# Shaping a nanobody against a Sphingomonas DUF6894 protein

The target is a DUF6894 domain-containing protein from Sphingomonas, and the binder is a nanobody. All structures and outcomes here come from computation, and none has been checked by experiment.

Target sequence: MPRWYFHLYQAGDLLLDPEGVEIADLAEVRTRAVAWARDIIAADARNGALYLDTRLCVADDRGATVLDIAFADAIAVVPGRDTVA

Starting nanobody: QVQLVESGGGLVQAGGSLRLSCAASRRIGSAYIVAWFRQAPGKEREFVAKINWIDDSTTYGDSVKGRFTISRDKGKNTVYLQMDSLKPEDTAVYYCAARVAFGGSSSDSSFNYWGQGTQVTVSS

Predicted starting complex, target first:
């Protein structure tokens, strides 16, 4: 079963996933990557911050990036009325 | 890259308590598992405790369960290890380490970022 590595880029820092996860196919990899990004966003929000310029980069076992997901694309930000700065 | 700095080590008598701190060099998001490891002279490095910053779940090594508590300050980049009922066999250099909060391994080989260590000495 293929192994995939879920690396994070945040504020110029790389958080390497040294362990990886065995997942059968890329469609499931994408589903789990989006779910994990949303879990992190939720935890950050509970702590009073959003880091939406964060990117989740999934690599195969040869180190090639197969998915690149921005946190800003993992959720929808729905503005309130009068959303001008 | 993120840097980790331990503090709070020292000399304490058996039965005593000590609290270790691990501070990250900058505010970091919740995508981390932070752990404590320890190494006594002539021994392999041993997992002590870890905390997952996404959900605050914790895991302890068998030798410290019920005596040590890992926690964090949600408003700060700091993790704590409260050590109670200390024994001479707890004498070691204690290391703070971090990895991405994906996967569940407590193996020291899965941690990318390490502090310099702080000495804890428990006298009988």
């Amino acid at each position: 079963m293929p192994r995939w590595y879920f690396h994070l880029y945040q504020a110029g820092d790389l958080l390497l996933d040294p362990e990886g996860v065995e997942i059968a196919d890329l469609a499931e990899v994408r589903t789990r990557a989006v779910a994990w990004a949303r879990d992190i966003i939720a935890a950050d929000a509970r702590n009073g911050a959003l880091y939406l310029d964060t990117r989740l980069c999934v690599a195969d076992d040869r180190g090639a990036t197969v998915l690149d997901i921005a946190f800003a694309d993992a959720i929808a930000v729905v503005p309130g009325r009068d959303t001008v700065a | 890259q993120v840097q980790l700095v331990e503090s709070g080590g020292g000399l304490v008598q058996a039965g005593g308590s000590l609290r270790l701190s691990c501070a990250a060099s900058r505010r970091i998001g919740s995508a981390y598992i932070v752990a404590w490891f320890r190494q006594a002279p002539g021994k392999e490095r041993e997992f002590v405790a870890k905390i997952n910053w996404i959900d605050d779940s914790t895991t302890y090594g068998d030798s410290v369960k019920g005596r040590f508590t890992i926690s964090r300050d949600k408003g700060k980049n700091t993790v704590y290890l409260q050590m109670d009922s200390l024994k001479p066999e707890d004498t070691a250099v204690y290391y703070c380490a971090a990895r991405v909060a994906f996967g569940g391994s407590s193996s020291d080989s899965s941690f990318n970022y390490w502090g310099q260590g702080t000495q804890v000495t428990v006298s009988s």

Residues are numbered sequentially along each chain, without an antibody numbering scheme. The starting design lays CDR1 beside the target's helical Ile40, Asp44 and Asn47, with CDR2 against Asp39 and Ile40. CDR3 reaches the target's Phe6, Trp36 and the strand and loop from Leu14 to Glu19. Each variant is made from the best design so far, called the parent, and edits always refer to nanobody residues.

## Variant 1

What does Arg27Phe + Gly29Tyr + Ala101Phe do in CDR1 and CDR3?

Prediction: The variant underperforms in silico and cannot be placed reliably. In the parent, Arg27 hydrogen-bonds to the target's Asn47 backbone and Tyr51, while the backbones of Gly29 and Ala101 bond to its Gln10 and Trp36. Phenylalanine cannot replace arginine's bonds, and the other rings may crowd close approaches.

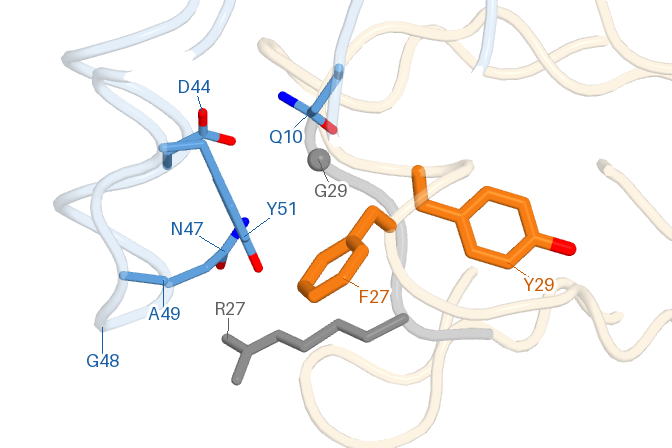
Arg27Phe and Gly29Tyr laid onto the parent's pose near target Gln10, Asn47 and Tyr51, with old side chains gray, new ones orange and target residues blue. Only one of the repeated predictions is pictured each time, with dashes for its possible hydrogen bonds; only those that persist from model to model count as bonds in the text.

## Variant 2

How does Ser30Thr + Ala101Leu + Gly104Tyr fare?

Prediction: The modelled interface deteriorates sharply, leaving no dependable pose. The parent's Ser30 nestles against the target's Ala43 and hydrogen-bonds to Asp44 and Asn47, while Gly104 only grazes Glu19. All three edits add bulk, so crowding is plausible, though its source is unclear.

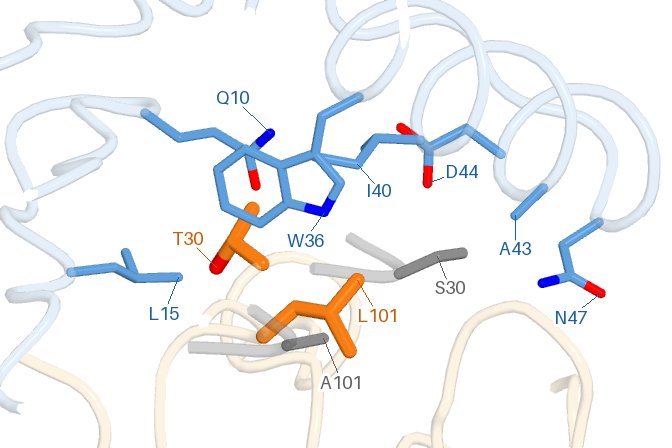
Ser30Thr and Ala101Leu laid onto the parent's pose near target Trp36, Ala43 and Asp44.

## Variant 3

What follows from Asn112Arg alone, in CDR3?

Prediction: This is expected to be a weaker binder. Asparagine rests on the target's Pro18, whereas arginine leans on Leu16. Despite the acidic residues in that target loop, no salt bridge appears, so the long side chain seems to gain little.

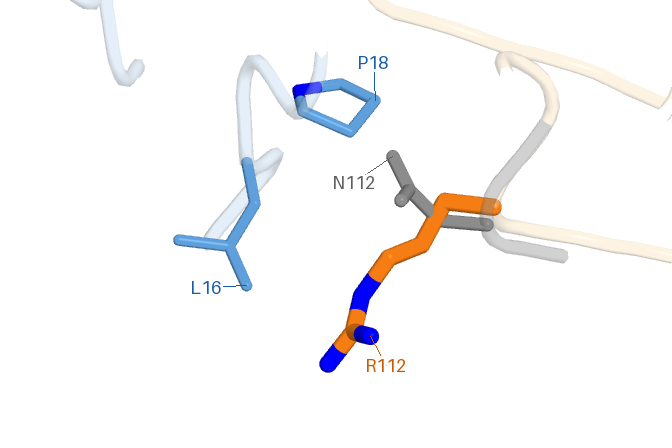
Asn112Arg with target Leu16 and Pro18.

## Variant 4

How does Gly29His + Trp53Tyr + Ile54Phe, spanning CDR1 and CDR2, compare?

Prediction: The combination is expected to hurt, and its placement is uncertain. The parent's Ile54 sits against the target's Asp39 and Ile40, while Trp53 just brushes Ala43. A ring may fit poorly at 54, or at 29 beside the target's Gln10, but the effects cannot be separated.

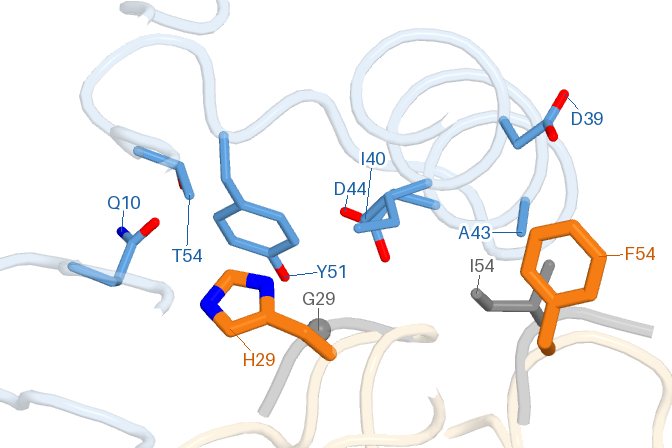
Ile54Phe and Gly29His near target Gln10, Asp39 and Ile40.

## Variant 5

What happens with Arg27Asn + Ser30Arg in CDR1?

Prediction: A much weaker binder is expected, with no trustworthy pose. Asparagine may be too short to reach the target's Asn47 and Tyr51 as Arg27 does. Arginine at 30 could in principle pair with the target's Asp44, but probably lacks room where serine lies against the helix.

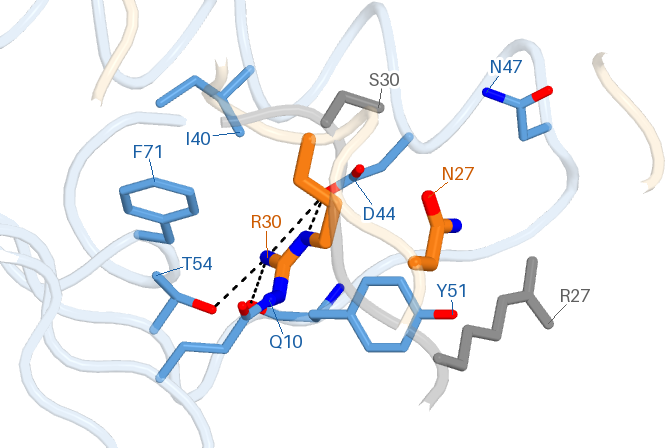
Ser30Arg and Arg27Asn near target Asp44, Asn47 and Tyr51.

## Variant 6

What is the effect of Gly29Ser + Ser30Ala + Gly104Thr?

Prediction: The modelled interface improves, and this variant becomes the parent. Where Gly29 offered only a backbone bond to the target's Gln10, Ser29 hydrogen-bonds to Gln10 and Asp44 and touches Tyr51. Ala30 gives up serine's side-chain bonds but keeps the backbone bond to Asp44 and fits against Ile40 and Ala43. Thr104 adds a backbone bond to the target's Glu19. The hydroxyl may be better placed at 29 than at 30, although no edit is tested alone.

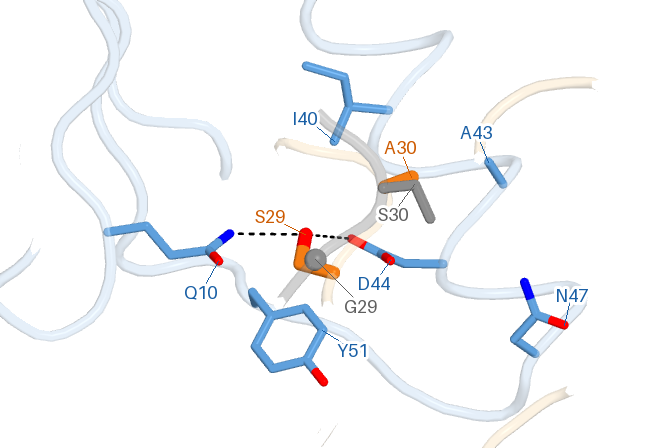
Ser30Ala and Gly29Ser with target Gln10, Ile40, Ala43 and Asp44.

## Variant 7

Where does Arg26Ser + Arg27Ile + Ala30Pro take CDR1?

Prediction: It underperforms badly in silico, with no settled position on the target. The edits remove the groups behind Arg26's salt bridge to the target's Asp13 and Arg27's bond to the Asn47 backbone. Proline also lacks the backbone NH that Ala30 probably donates to Asp44. Any of these losses could matter.

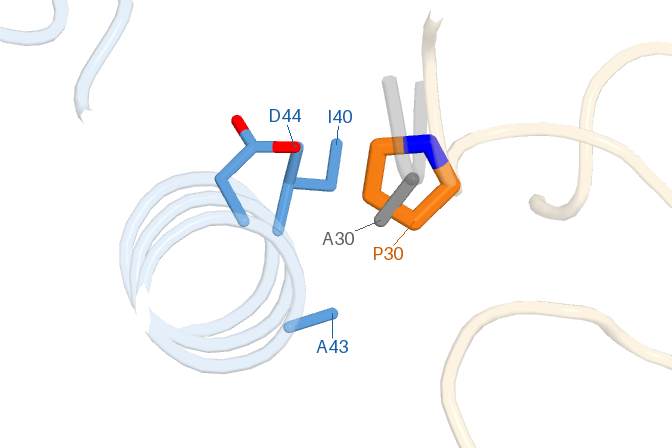
Ala30Pro near target Ile40, Ala43 and Asp44.

## Variant 8

What does Asn112Asp do by itself?

Prediction: The edit is expected to help and is carried forward. In this parent, Asn112 only skims the target's Leu14 to Leu16, whereas aspartate hydrogen-bonds to the Leu16 backbone. A short carboxylate is well suited to accepting a bond from an exposed backbone NH, which could also explain why arginine does worse here.

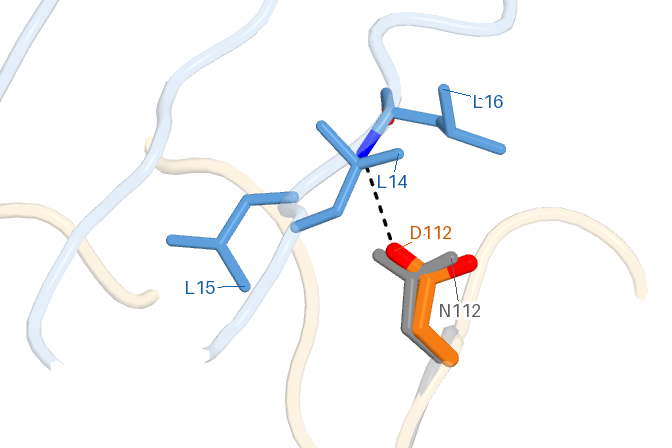
Asn112Asp with target Leu14, Leu15 and Leu16.

## Variant 9

How does the single CDR1 edit Ala30Leu turn out?

Prediction: The modelled interface deteriorates severely, and no reliable pose remains. Ala30 presses on the target's Ile40 while its backbone bonds to Asp44. Leucine is also nonpolar and keeps the backbone NH, so size is the likely problem. That reading fits the earlier variants carrying threonine, arginine or proline here.

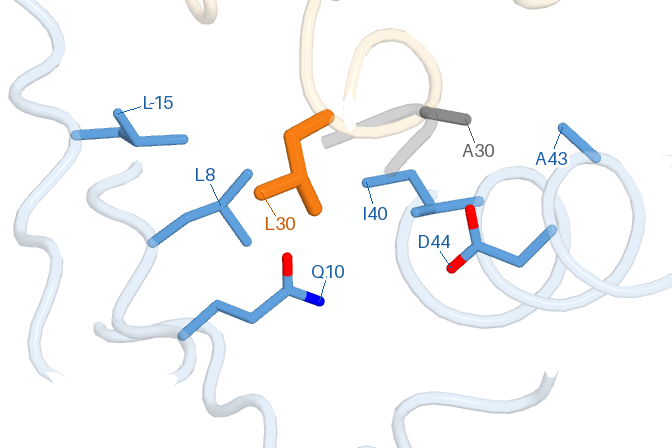
Ala30Leu near target Leu15, Ile40 and Asp44.

## Variant 10

What comes of Ser29Val + Ser105Phe + Asp112Val?

Prediction: This is expected to be a far weaker binder, and its pose is unresolved. Valines cannot reproduce Ser29's side-chain bonding near the target's Gln10 and Asp44, or Asp112's bond to Leu16. Phenylalanine adds bulk where Ser105 touches and backbone-bonds to the target's Glu19. Together the edits seem to set greasy groups against polar partners.

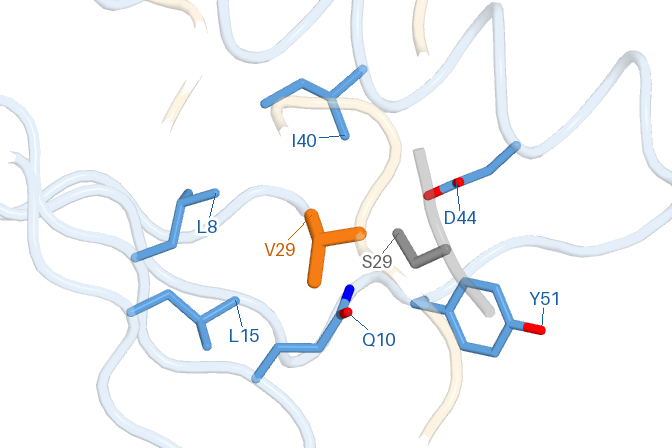
Ser29Val near target Gln10, Asp44 and Tyr51.

## Variant 11

How does the design respond to Arg27Ala + Tyr32Asn + Phe102Arg?

Prediction: The set is expected to hurt greatly, and no convincing complex emerges. The parent's Phe102 lies among the target's Phe6, Leu8, Trp36, Ile40 and Leu56, a hydrophobic pocket that should suit a charged side chain poorly. Tyr32's contacts with the target's Asp13 and Leu15, and Arg27's with Ala49, are also put at risk, so the blame may be shared.

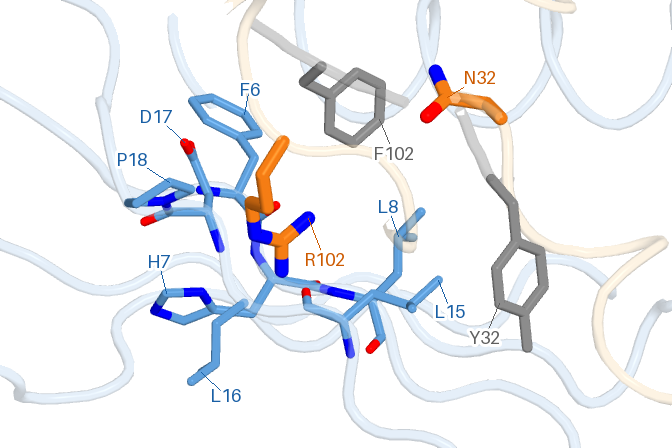
Phe102Arg and Tyr32Asn laid onto the parent's pose near target Phe6, Leu8 and Leu15.

## Variant 12

What does Ile28Leu + Val100Asn change?

Prediction: The variant outperforms its parent in silico and replaces it. Val100 makes only packing contacts, with the target's Leu8 and Leu15 to Asp17. Asn100 stays against Leu15 and Leu16 and adds hydrogen bonds to the Phe6 and Leu15 backbones, as suits an amide that can both donate and accept. Nearby, Phe102 trades the target's Leu8, Ile40 and Leu56 for Asp17 and Val21. Position 28 goes from no steady contact to a faint one with the target's Tyr51, making Asn100 the likelier, though unproven, contributor.

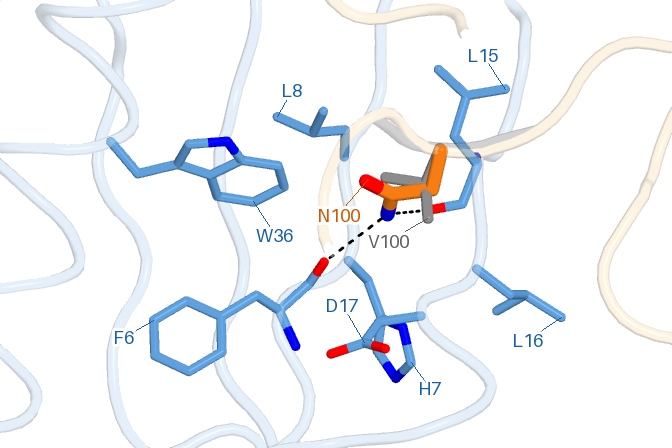
Val100Asn with target Phe6, Leu15 and Leu16.

## Variant 13

What is the outcome of Ala31Pro + Phe102Leu + Tyr113Leu?

Prediction: The modelled interface deteriorates markedly. Pro31 extends alanine's contact with the target's Ile40 to Leu8 and Leu15. However, Leu102 retains only Trp36, losing Phe6, Asp17 and Val21. Leu113 has no lasting contact, whereas tyrosine lies on the target's Asp13 and Leu15 and bonds to the Leu14 backbone. Losing the aromatic rings probably outweighs any gain at 31.

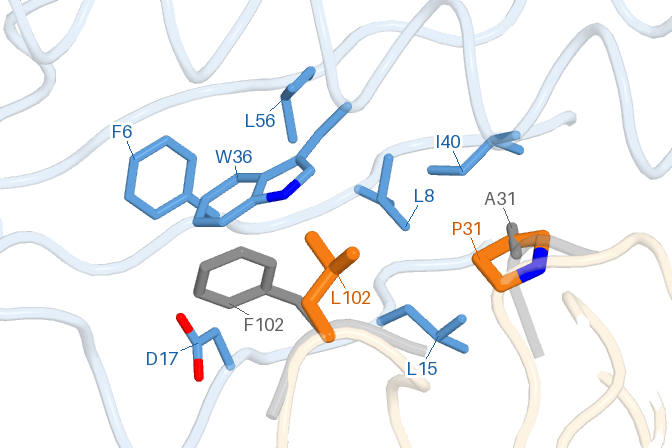
Phe102Leu and Ala31Pro with target Phe6, Leu8, Trp36 and Ile40.

## Variant 14

How does Leu28Asn + Phe102Ile + Tyr113Phe perform?

Prediction: It falls far behind the parent in silico and has no well-defined pose. Isoleucine lacks the flat ring that Phe102 sets against the target's Phe6 and Trp36. Phe113 keeps a ring but loses the hydroxyl that probably bonds to the target's Leu14 backbone. Leu28 has little contact to lose, though it could affect the loop's shape.

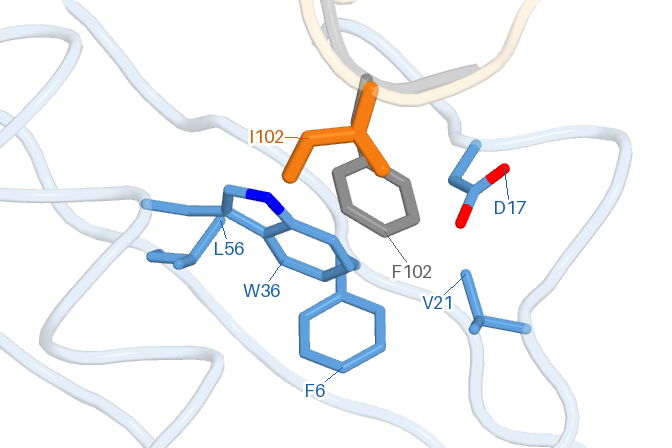
Phe102Ile near target Phe6, Val21 and Trp36.

## Variant 15

What results from Ile33Val + Trp53Leu + Ala101Pro, across all three CDRs?

Prediction: A stronger binder is expected, and all three edits pass to the new parent. Ala101 hardly reaches the target's Trp36, whereas Pro101 rests on Leu8. Phe102 regains the target's Leu8 and Ile40 in place of Asp17 and Val21, Asn100 adds Asp17, and Ala31 loses Ile40. Position 33 still makes no steady contact, and 53 still only grazes the target's Ala43. Compact proline may brace CDR3 where leucine and phenylalanine are too large, but none of these edits is isolated.

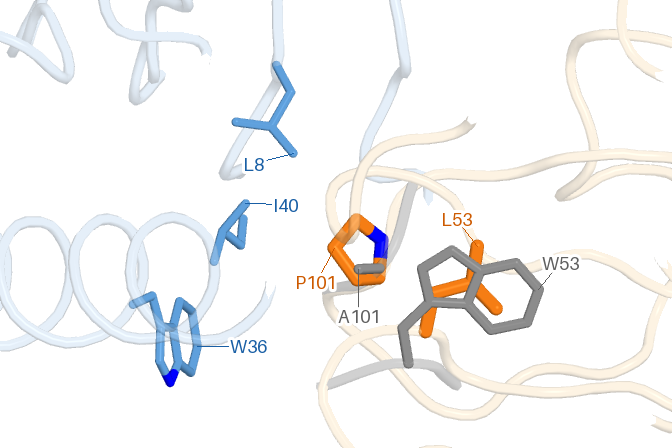
Ala101Pro and Trp53Leu with target Leu8, Trp36 and Ile40.

## Variant 16

What does Ile54Leu do in CDR2?

Prediction: The swap is expected to hurt. Leucine keeps isoleucine's contact with the target's Ile40 and adds Asp39, and Arg26 picks up the target's Ala11. Meanwhile, Phe102 loses Ile40. The different branching may disturb packing around that residue, but the contacts do not clearly explain the decline.

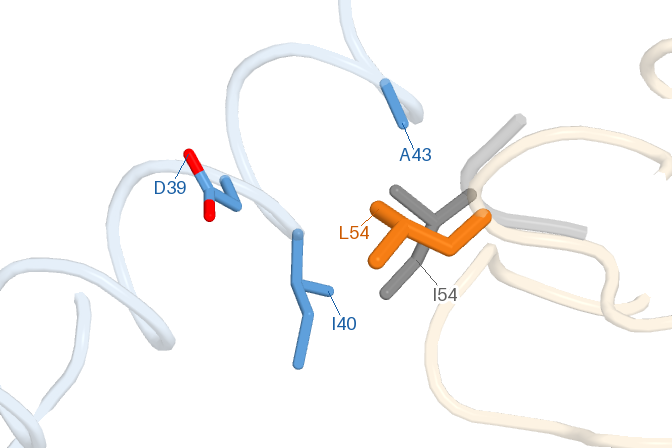
Ile54Leu with target Asp39, Ile40 and Ala43.

## Variant 17

How does Gly103Val in CDR3 compare?

Prediction: The modelled interface is essentially unchanged in quality, so the parent stays. Glycine scarcely meets the target's Glu19, while valine lies against Asp17 and Glu19, and Thr104 gains a hydrogen bond to Glu19. In exchange, Arg99 loses its salt bridge to Glu19 and Ser105 its packing there. The gains and losses appear to cancel.

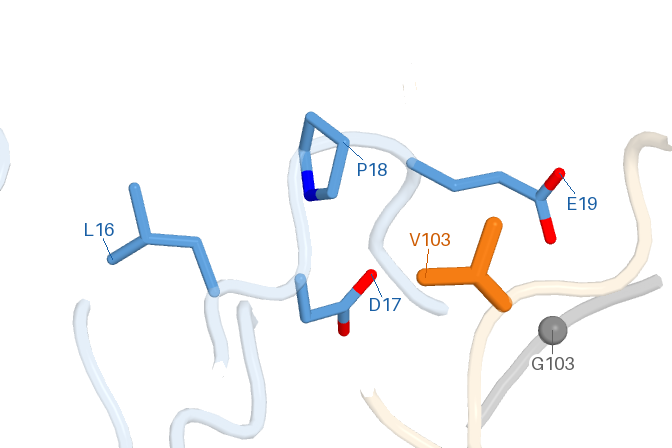
Gly103Val with target Asp17, Pro18 and Glu19.

## The resulting design

The best design overall is variant 15, which far outperforms the start in silico and has a confidently modelled interface. It carries Ile28Leu + Gly29Ser + Ser30Ala + Ile33Val + Trp53Leu + Val100Asn + Ala101Pro + Gly104Thr + Asn112Asp.

Final nanobody: QVQLVESGGGLVQAGGSLRLSCAASRRLSAAYVVAWFRQAPGKEREFVAKINLIDDSTTYGDSVKGRFTISRDKGKNTVYLQMDSLKPEDTAVYYCAARNPFGTSSSDSSFDYWGQGTQVTVSS

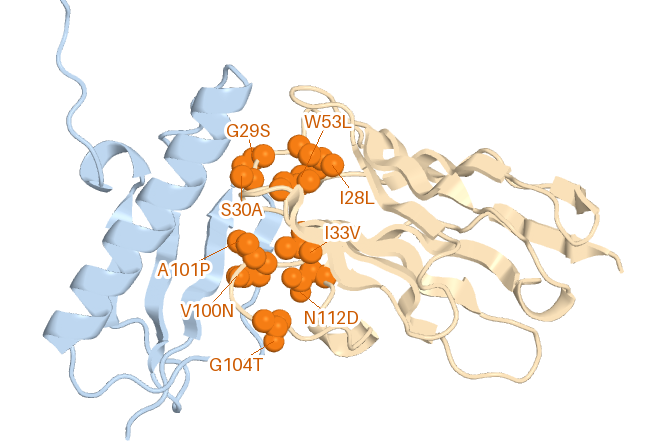
The whole final complex, with the target pale blue, the nanobody pale orange and side chains that differ from the start shown as orange spheres.

## What this target wants from a binder

Along the target's helix, the predictions favor small side chains: serine at nanobody position 29 to bond with Gln10 and Asp44, and alanine at 30 against Ile40. Isoleucine is preferred to leucine at 54. The target's hydrophobic pocket around Phe6, Leu8 and Trp36 appears to want phenylalanine at 102, with compact proline beside it at 101.

The target's exposed backbone favors well-placed polar groups: Asn100 for Phe6 and Leu15, Asp112 for Leu16, and Tyr113 for Leu14. The best model also retains salt bridges from Arg26 and Arg99 to the target's Asp13 and Glu19, along with bonds from Arg27 to Asn47 and Tyr32 to Asp13.

The predictions argue against bulk at 29 or 30, arginine at 112, and losing the ring at 102 or the tyrosine at 113. Only the preferences at 30, 54 and 112 are backed by single edits, while the others are inferred from combinations. Extra contacts are not enough in themselves, since a larger or reshaped side chain can cost its neighbours theirs.